Client: How does a nanobody grip a site where helices meet an exposed strand, and where greasy side chains lie among charges and bare backbone groups? My target is an AsnC family protein from Rhodobacterales.

The target sequence is MRATFVQLRCKPGQTYKVAEQIMLKELHSELYSTSGDWDLLIKLYIPEDQDIGKFINEMLVDVAGVERSLTTLTFKAF

The starting nanobody is QVQLAESGGGLVQAGGSLRLSCAASGRTDGTYPQGWFRQAPGKERDFVAGIGWNGRSIYYADSVKGRFTITRDNYKNTLYLQMDSLKPEDTAVYYCKGHHYNPGTYEHETVWGQGTLVTVSS

Predicted starting complex, target first:
């Protein structure tokens, strides 16, 4: 497995609620609020045989406050 | 882009039933209807029911378990919510939620329908 990073852009005023929902799913290894154009940063380990689009969709199925996400794959840790 | 359109809302007495539909136009780029949320006046939009990519994972809010059933017709690209044993507390605007996924950029975008009003009278 390789680290995968997901940035979430949340509806204004919803970032804290979204963060709590993500914490309860216990899928992440790390979760941060961030400055800039994105509101949350999630570090995940997604099994290599799993479709990333499906994984993110399933993670967010019951979360209303996420407007967009961006997933960044990694290839090598130094 | 993909449009989601809800239908089937209306006025019904407590104990009654309704079936909501959410049609997606254009099966493009991995977008499809995924779930239902509802929003009562003055409240936030709350989760009601959702279904996974292959229909293997089905999710319900505790308040609707045993009364509501979510299904999806992948051929018609349509999501349904069968609502039985309706209660006044179920009164809300019901929204269909979907995701647009771009595999070239690894971006997801949430897509909402316009909403359909369900009113349950006592």
């Amino acid at each position: 497995m390789r680290a995968t990073f997901v940035q979430l852009r949340c509806k204004p005023g919803q970032t804290y609620k979204v963060a709590e929902q993500i914490m309860l799913k216990e899928l992440h290894s790390e979760l941060y609020s961030t400055s800039g154009d994105w509101d949350l940063l999630i570090k995940l380990y997604i099994p290599e045989d799993q479709d990333i689009g499906k994984f993110i969709n399933e993670m967010l199925v019951d979360v209303a406050g996420v407007e967009r996400s961006l997933t960044t794959l990694t290839f090598k840790a130094f | 882009q993909v449009q989601l359109a809800e239908s089937g809302g209306g006025l019904v007495q407590a104990g009654g039933s309704l079936r909501l539909s959410c049609a997606a136009s254009g099966r493009t780029d991995g977008t499809y209807p995924q779930g239902w949320f509802r929003q009562a006046p003055g409240k936030e939009r709350d989760f009601v029911a959702g279904i996974g990519w292959n229909g293997r994972s089905i999710y319900y809010a505790d308040s609707v378990k045993g009364r509501f059933t979510i299904t999806r017709d992948n051929y018609k690209n349509t999501l349904y919510l069968q609502m039985d044993s309706l209660k006044p507390e179920d009164t809300a605007v019901y929204y269909c939620k979907g995701h647009h996924y771009n595999p070239g950029t690894y971006e997801h975008e949430t897509v909402w329908g316009q909403g359909t009003l369900v009113t349950v009278s006592s």

Consultant: It has to cover the nonpolar patches while giving partners to any polar groups it shuts away from water. All structures and outcomes here are computed predictions, not assay measurements. Numbering runs sequentially along each chain, with no antibody scheme, and each mutant is compared with the baseline, the best design so far.

Client: Take P33L+H108I. Pro33 in CDR1 has no lasting target contact. His108 in CDR3 lies against the target's Gly53 and Ile56 and hydrogen-bonds to Gly53 and Ser69.

Consultant: This mutant is predicted to bind more tightly and becomes the baseline. Ile108 gives up the side-chain hydrogen bonds, keeps the backbone pairing with target Ser69, and rests against Ile56 and Asn57. A nonpolar group may suit that spot, though Leu33, still without steady contact, could also contribute.

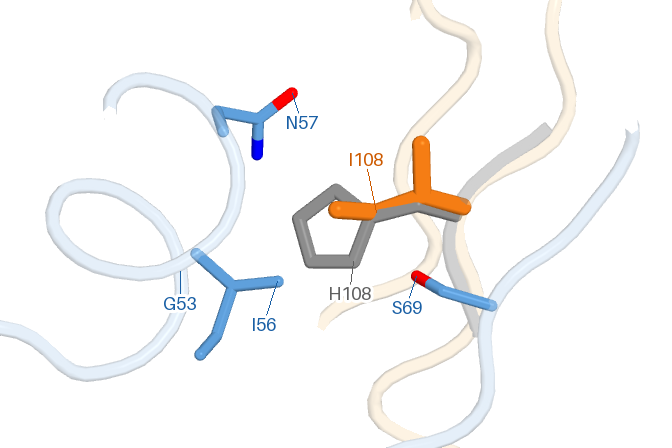
H108I beside target Gly53, Ile56, Asn57 and Ser69, with the old side chain gray, the new one orange and target residues blue. Each close-up shows one of several predicted models, with close polar atoms joined by dashes; the discussion ignores those that don't recur across predictions.

Client: What about K97V? Lys97 in CDR3 hydrogen-bonds to the backbone of target Leu60 and Val63.

Consultant: It is predicted to bind far more weakly, with no reliable placement on the target. Lysine's long chain probably delivers its amine to backbone carbonyls, which valine can neither reach nor satisfy.

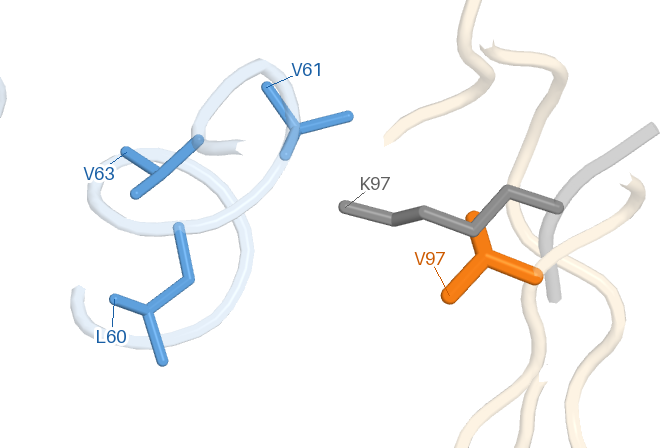
K97V with target Leu60, Val61 and Val63.

Client: And W53T? Trp53 in CDR2 covers the target's Gly53, Lys54 and Asn57, and its backbone bonds to Glu58.

Consultant: Weaker binding is predicted. Thr53 touches only Asn57, presumably being too small to span that stretch of helix.

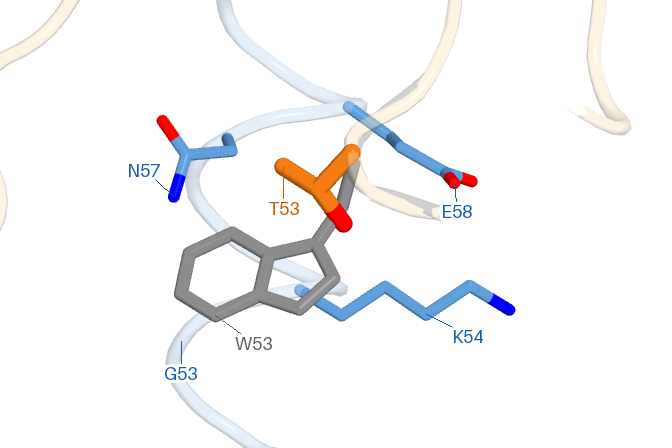
W53T with target Gly53, Lys54, Asn57 and Glu58.

Client: Y101H+E109S changes CDR3, where Tyr101 rests on target Gly53 and Glu109 forms a salt bridge with target Arg68.

Consultant: The pair is predicted to bind much more weakly, and the complex is too uncertain to read. Serine cannot form the salt bridge and histidine offers a smaller ring, so either could be responsible.

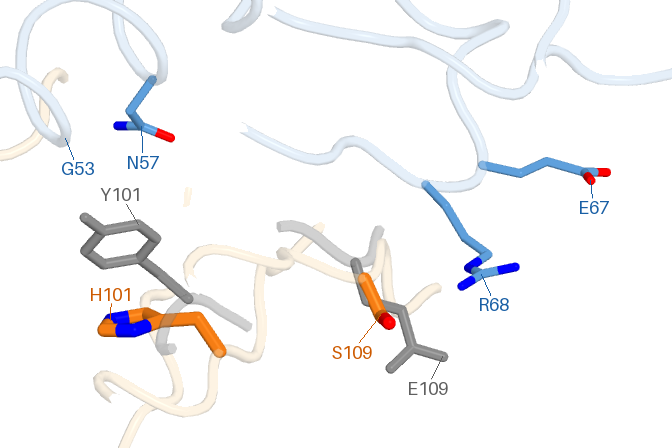
Y101H+E109S with target Gly53, Asn57, Glu67 and Arg68.

Client: How does W53Q+Y101S fare? Both original rings touch target Gly53, and Trp53 also meets Lys54, Asn57 and Glu58.

Consultant: It is predicted to bind far more weakly. Gln53 hydrogen-bonds to target Asn57, but Ser101 has no steady partner, and the binder's His99, Glu107 and Ile108 lose contact with Leu60, Leu70 and Ile56 respectively. Removing both rings may loosen the surrounding interface.

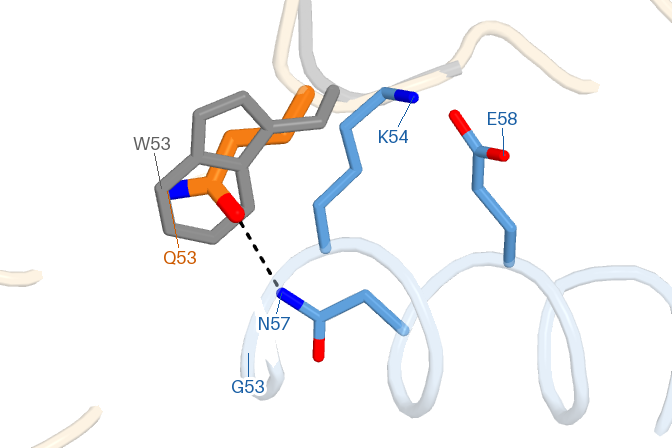
W53Q with target Gly53, Lys54, Asn57 and Glu58.

Client: Consider Q34I+I108K. Gln34 in CDR1 bonds to the backbone of target Asn57 and touches Val61. Ile108 meets Ile56 and Asn57 and pairs with Ser69.

Consultant: Much weaker binding is predicted, with no dependable arrangement. Burying lysine's charge beside target Ile56 would plausibly be costly, but Gln34's hydrogen bond is removed too.

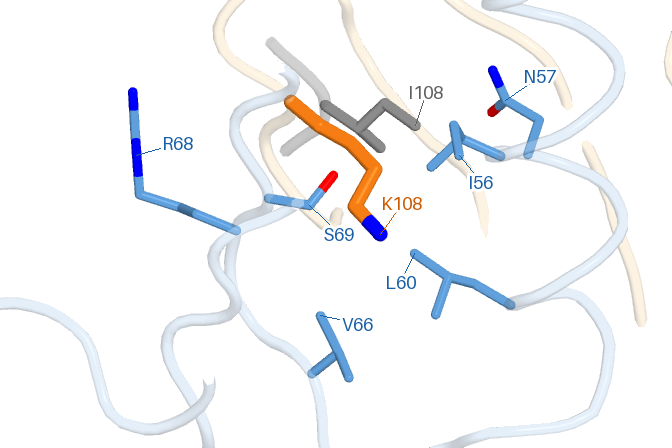
I108K, laid onto the earlier design's pose, with target Ile56, Asn57, Leu60, Val66, Arg68 and Ser69.

Client: What of Y32L+E107Q? Tyr32 in CDR1 has no regular target contact. Glu107 in CDR3 bridges to target Arg68 and leans on Leu70.

Consultant: This mutant is predicted to bind far more weakly, and its position is unresolved. Glutamine lacks the charge for that bridge, while Leu32 might disturb its own loop. The effects cannot be separated.

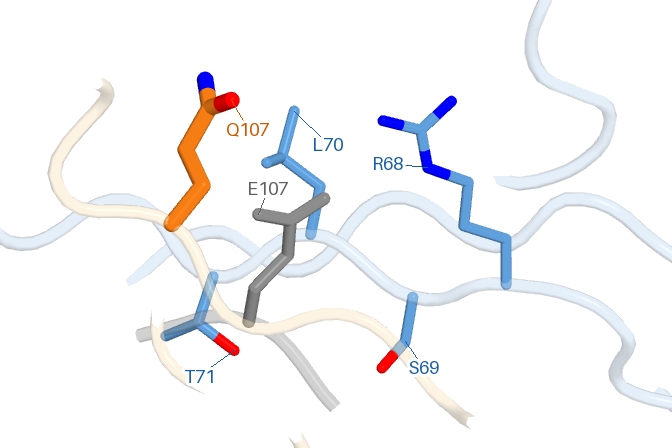
E107Q with target Arg68, Ser69, Leu70 and Thr71.

Client: And Q34I+E107L? Gln34 meets target Asn57 and Val61, and Glu107 meets Arg68 and Leu70.

Consultant: It is predicted to bind more weakly. Ile34 keeps contact with Val61 and Leu107 with Arg68 and Leu70, but their hydrogen bond and salt bridge are gone, and new bonds from CDR2 apparently fail to compensate. A complex still forms in the model, so Ile34 alone seems unlikely to explain the result for Q34I+I108K, nor lost charge that for Y32L+E107Q.

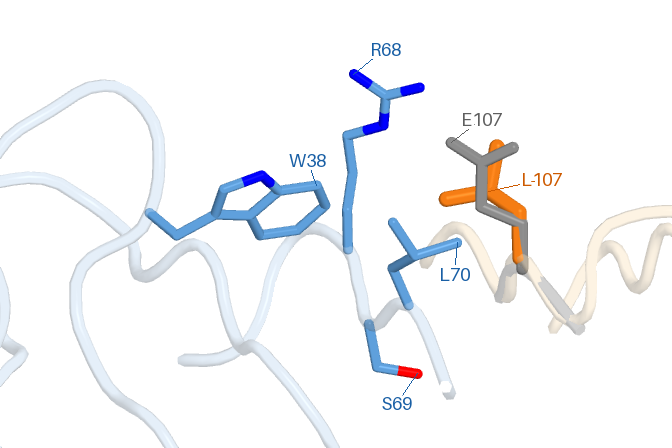
E107L with target Trp38, Arg68, Ser69 and Leu70.

Client: G52R+Y59W is in CDR2. Gly52 just grazes target Glu58, while Tyr59 hydrogen-bonds to it and touches Val61.

Consultant: The prediction is far weaker binding, with no trustworthy structure. Arginine might seem a match for Glu58, but there may be no room for it, and tryptophan lacks tyrosine's hydroxyl.

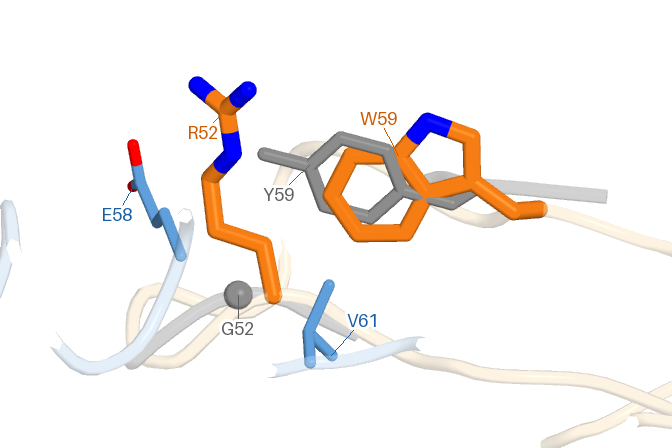
G52R+Y59W with target Glu58 and Val61.

Client: How about E107D+T110K? Glu107 contacts target Arg68 and Leu70. Thr110 in CDR3 bonds to the backbone of target Val66, and lies against Glu67, pairing with its backbone.

Consultant: It is predicted to bind much more weakly, with no settled binding mode. Aspartate keeps the charge but shortens the reach, and lysine may fit poorly beside Val66. Either could do the damage.

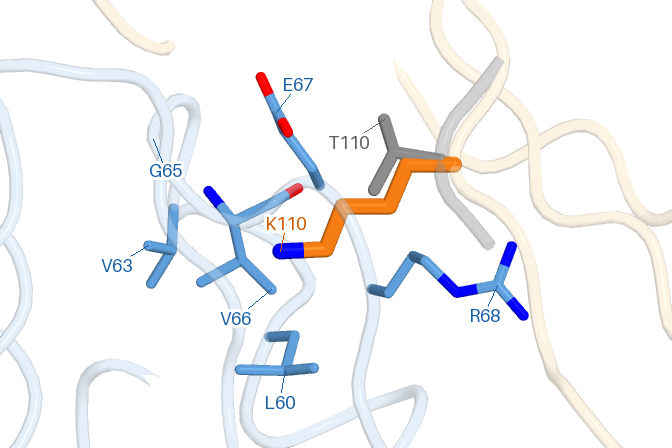
T110K, laid onto the earlier design's pose, with target Leu60, Val63, Gly65, Val66, Glu67 and Arg68.

Client: And T110V, which swaps the hydroxyl bonding to target Val66 for a methyl?

Consultant: Tighter binding is predicted, so it joins the baseline. Val110 nestles against target Val66 and Glu67 and keeps the backbone pairing, although Glu107 loses its bridge to Arg68. With the shape nearly unchanged, nonpolar contact seems worth more here than the hydroxyl's bond.

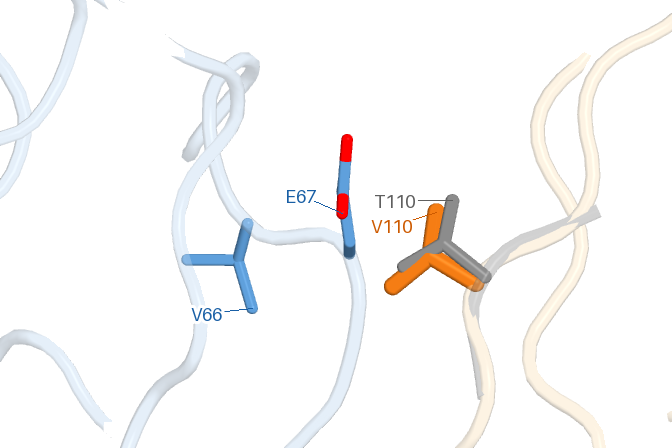
T110V with target Val66 and Glu67.

Client: Take T105Y+E107G in CDR3. Thr105 only brushes target Leu70 and Thr71, and Glu107 now rests on Leu70.

Consultant: This pair is predicted to bind far more weakly. Tyr105 finds no lasting partner and Gly107 hardly reaches target Ser69 and Leu70. The binder's Trp53 and His99 also lose contacts. Glycine may uncover Leu70 and slacken the loop, though the tyrosine could share the blame.

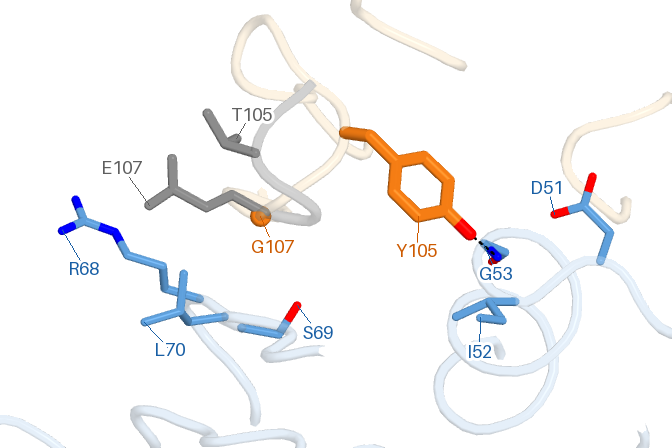
T105Y+E107G with target Asp51, Ile52, Gly53, Arg68, Ser69 and Leu70.

Client: What happens with Y32E+N54D? Tyr32 has no steady target contact, and Asn54 in CDR2 sits at the fringe of target Lys54 and Glu58.

Consultant: It is predicted to bind more tightly, and both substitutions enter the baseline. Asp54 forms a salt bridge with target Lys54, despite the like charge of Glu58 nearby. The binder's Tyr59 regains its bond to Glu58 and Glu107 its bridge to Arg68, while a few nonpolar contacts fade. The new charge pair is a plausible cause, but Glu32 may help without touching the target.

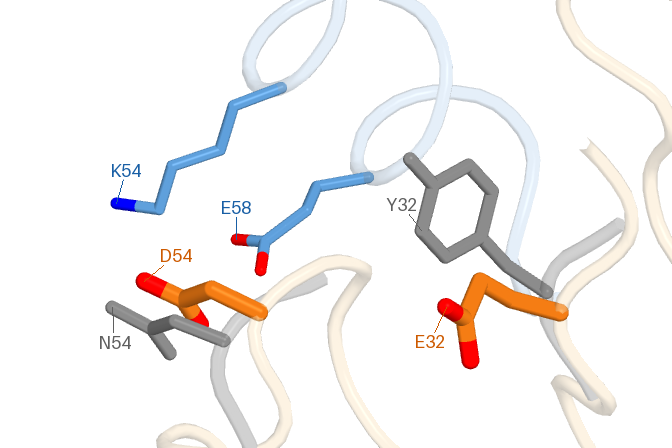
Y32E+N54D with target Lys54 and Glu58.

Client: What does W53Q do alone? Trp53 now lies on target Lys54 and Asn57, with its backbone bond to Glu58.

Consultant: Far weaker binding is predicted. Gln53 hydrogen-bonds to Asn57 and the Lys54 backbone, yet the binder's Lys97, His99 and Tyr101 lose contacts with Val61, Leu60 and Gly53 respectively. As with threonine, a smaller polar group seems unable to replace the broad ring.

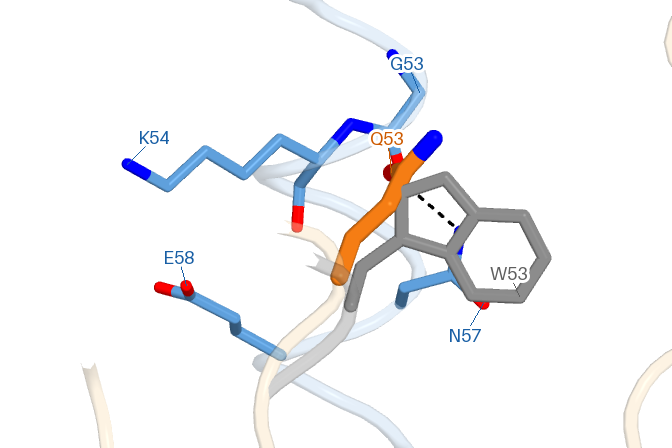
W53Q with target Gly53, Lys54, Asn57 and Glu58.

Client: And Y59W alone? Tyr59 bonds to target Glu58 and touches Val61.

Consultant: The mutant is predicted to bind more weakly. Trp59 touches both residues without the hydrogen bond. Despite gains elsewhere, Asp54's salt bridge and Trp53's backbone bond disappear, suggesting that the bulkier ring shifts CDR2.

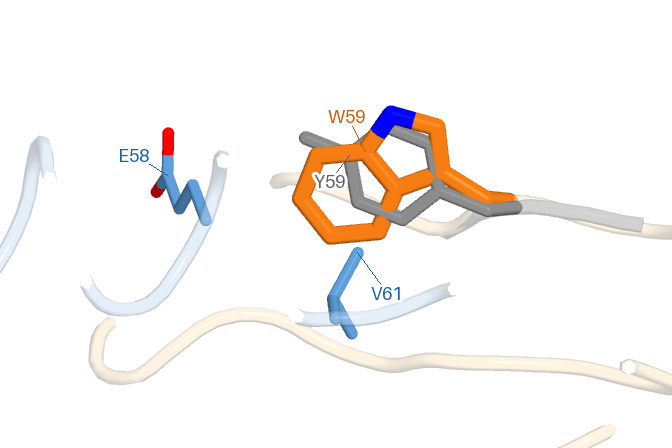
Y59W with target Glu58 and Val61.

Client: What about G50F+W53F? Gly50 in CDR2 skims target Val61, and Trp53 meets Lys54, Asn57 and Glu58.

Consultant: It is predicted to bind much more weakly, with no credible complex. Phe50 may crowd Val61, and Phe53 offers less surface than tryptophan, but their shares are unknown.

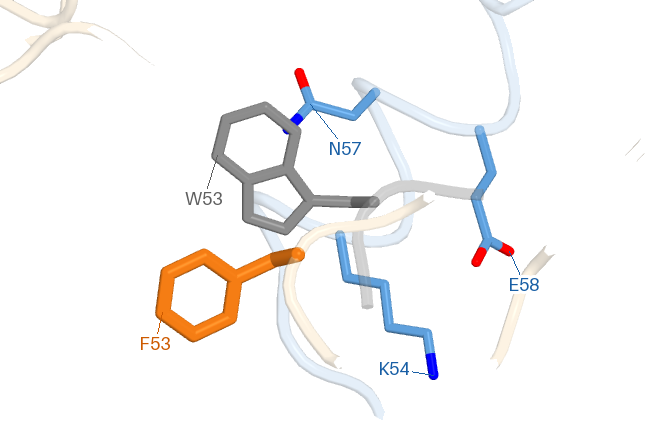
W53F with target Lys54, Asn57 and Glu58.

Client: Which design is best overall?

Consultant: The one carrying Y32E+P33L+N54D+H108I+T110V. It is predicted to bind far more tightly than the start, with a confidently modelled interface.

Its sequence is QVQLAESGGGLVQAGGSLRLSCAASGRTDGTELQGWFRQAPGKERDFVAGIGWDGRSIYYADSVKGRFTITRDNYKNTLYLQMDSLKPEDTAVYYCKGHHYNPGTYEIEVVWGQGTLVTVSS

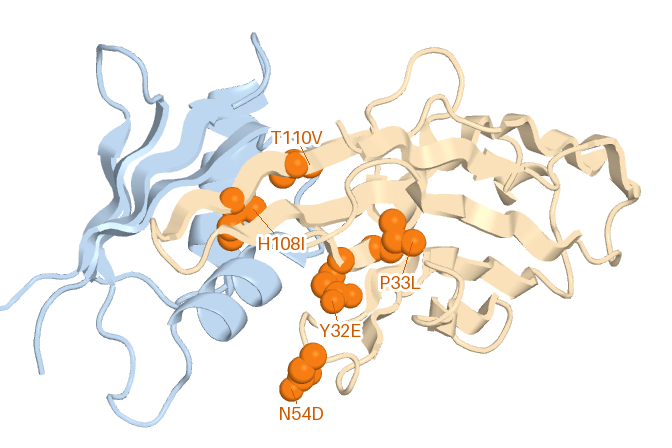
The whole final complex, with the target pale blue, the binder pale orange and side chains that differ from the start as orange spheres.

Client: So what does this target want from a binder?

Consultant: The predictions favor a CDR3 that pairs backbones with the target's strand, through Tyr106, Ile108 and Val110 against Thr71, Ser69 and Glu67. They favor branched nonpolar side chains at 108 and 110, glutamate at 107 by target Arg68 and Leu70, and lysine at 97 to reach the backbone from Leu60 to Val63.

Along the target's helix, they favor tryptophan at binder position 53, tyrosine at 59 for Glu58 and, less certainly, aspartate at 54 for Lys54 and a ring at 101 over Gly53. In the framework, Phe37, Phe47 and Trp112 cover the target's Asp62 to Ala64 loop and Glu44 pairs with Lys17, though none was varied.

Avoid shrinking Trp53, replacing Lys97 with a short nonpolar residue or enlarging Tyr59. On evidence from paired substitutions only, be wary of lysine at 108 or 110, of bulk at Gly50 or Gly52, and of giving up Gln34 or Glu109.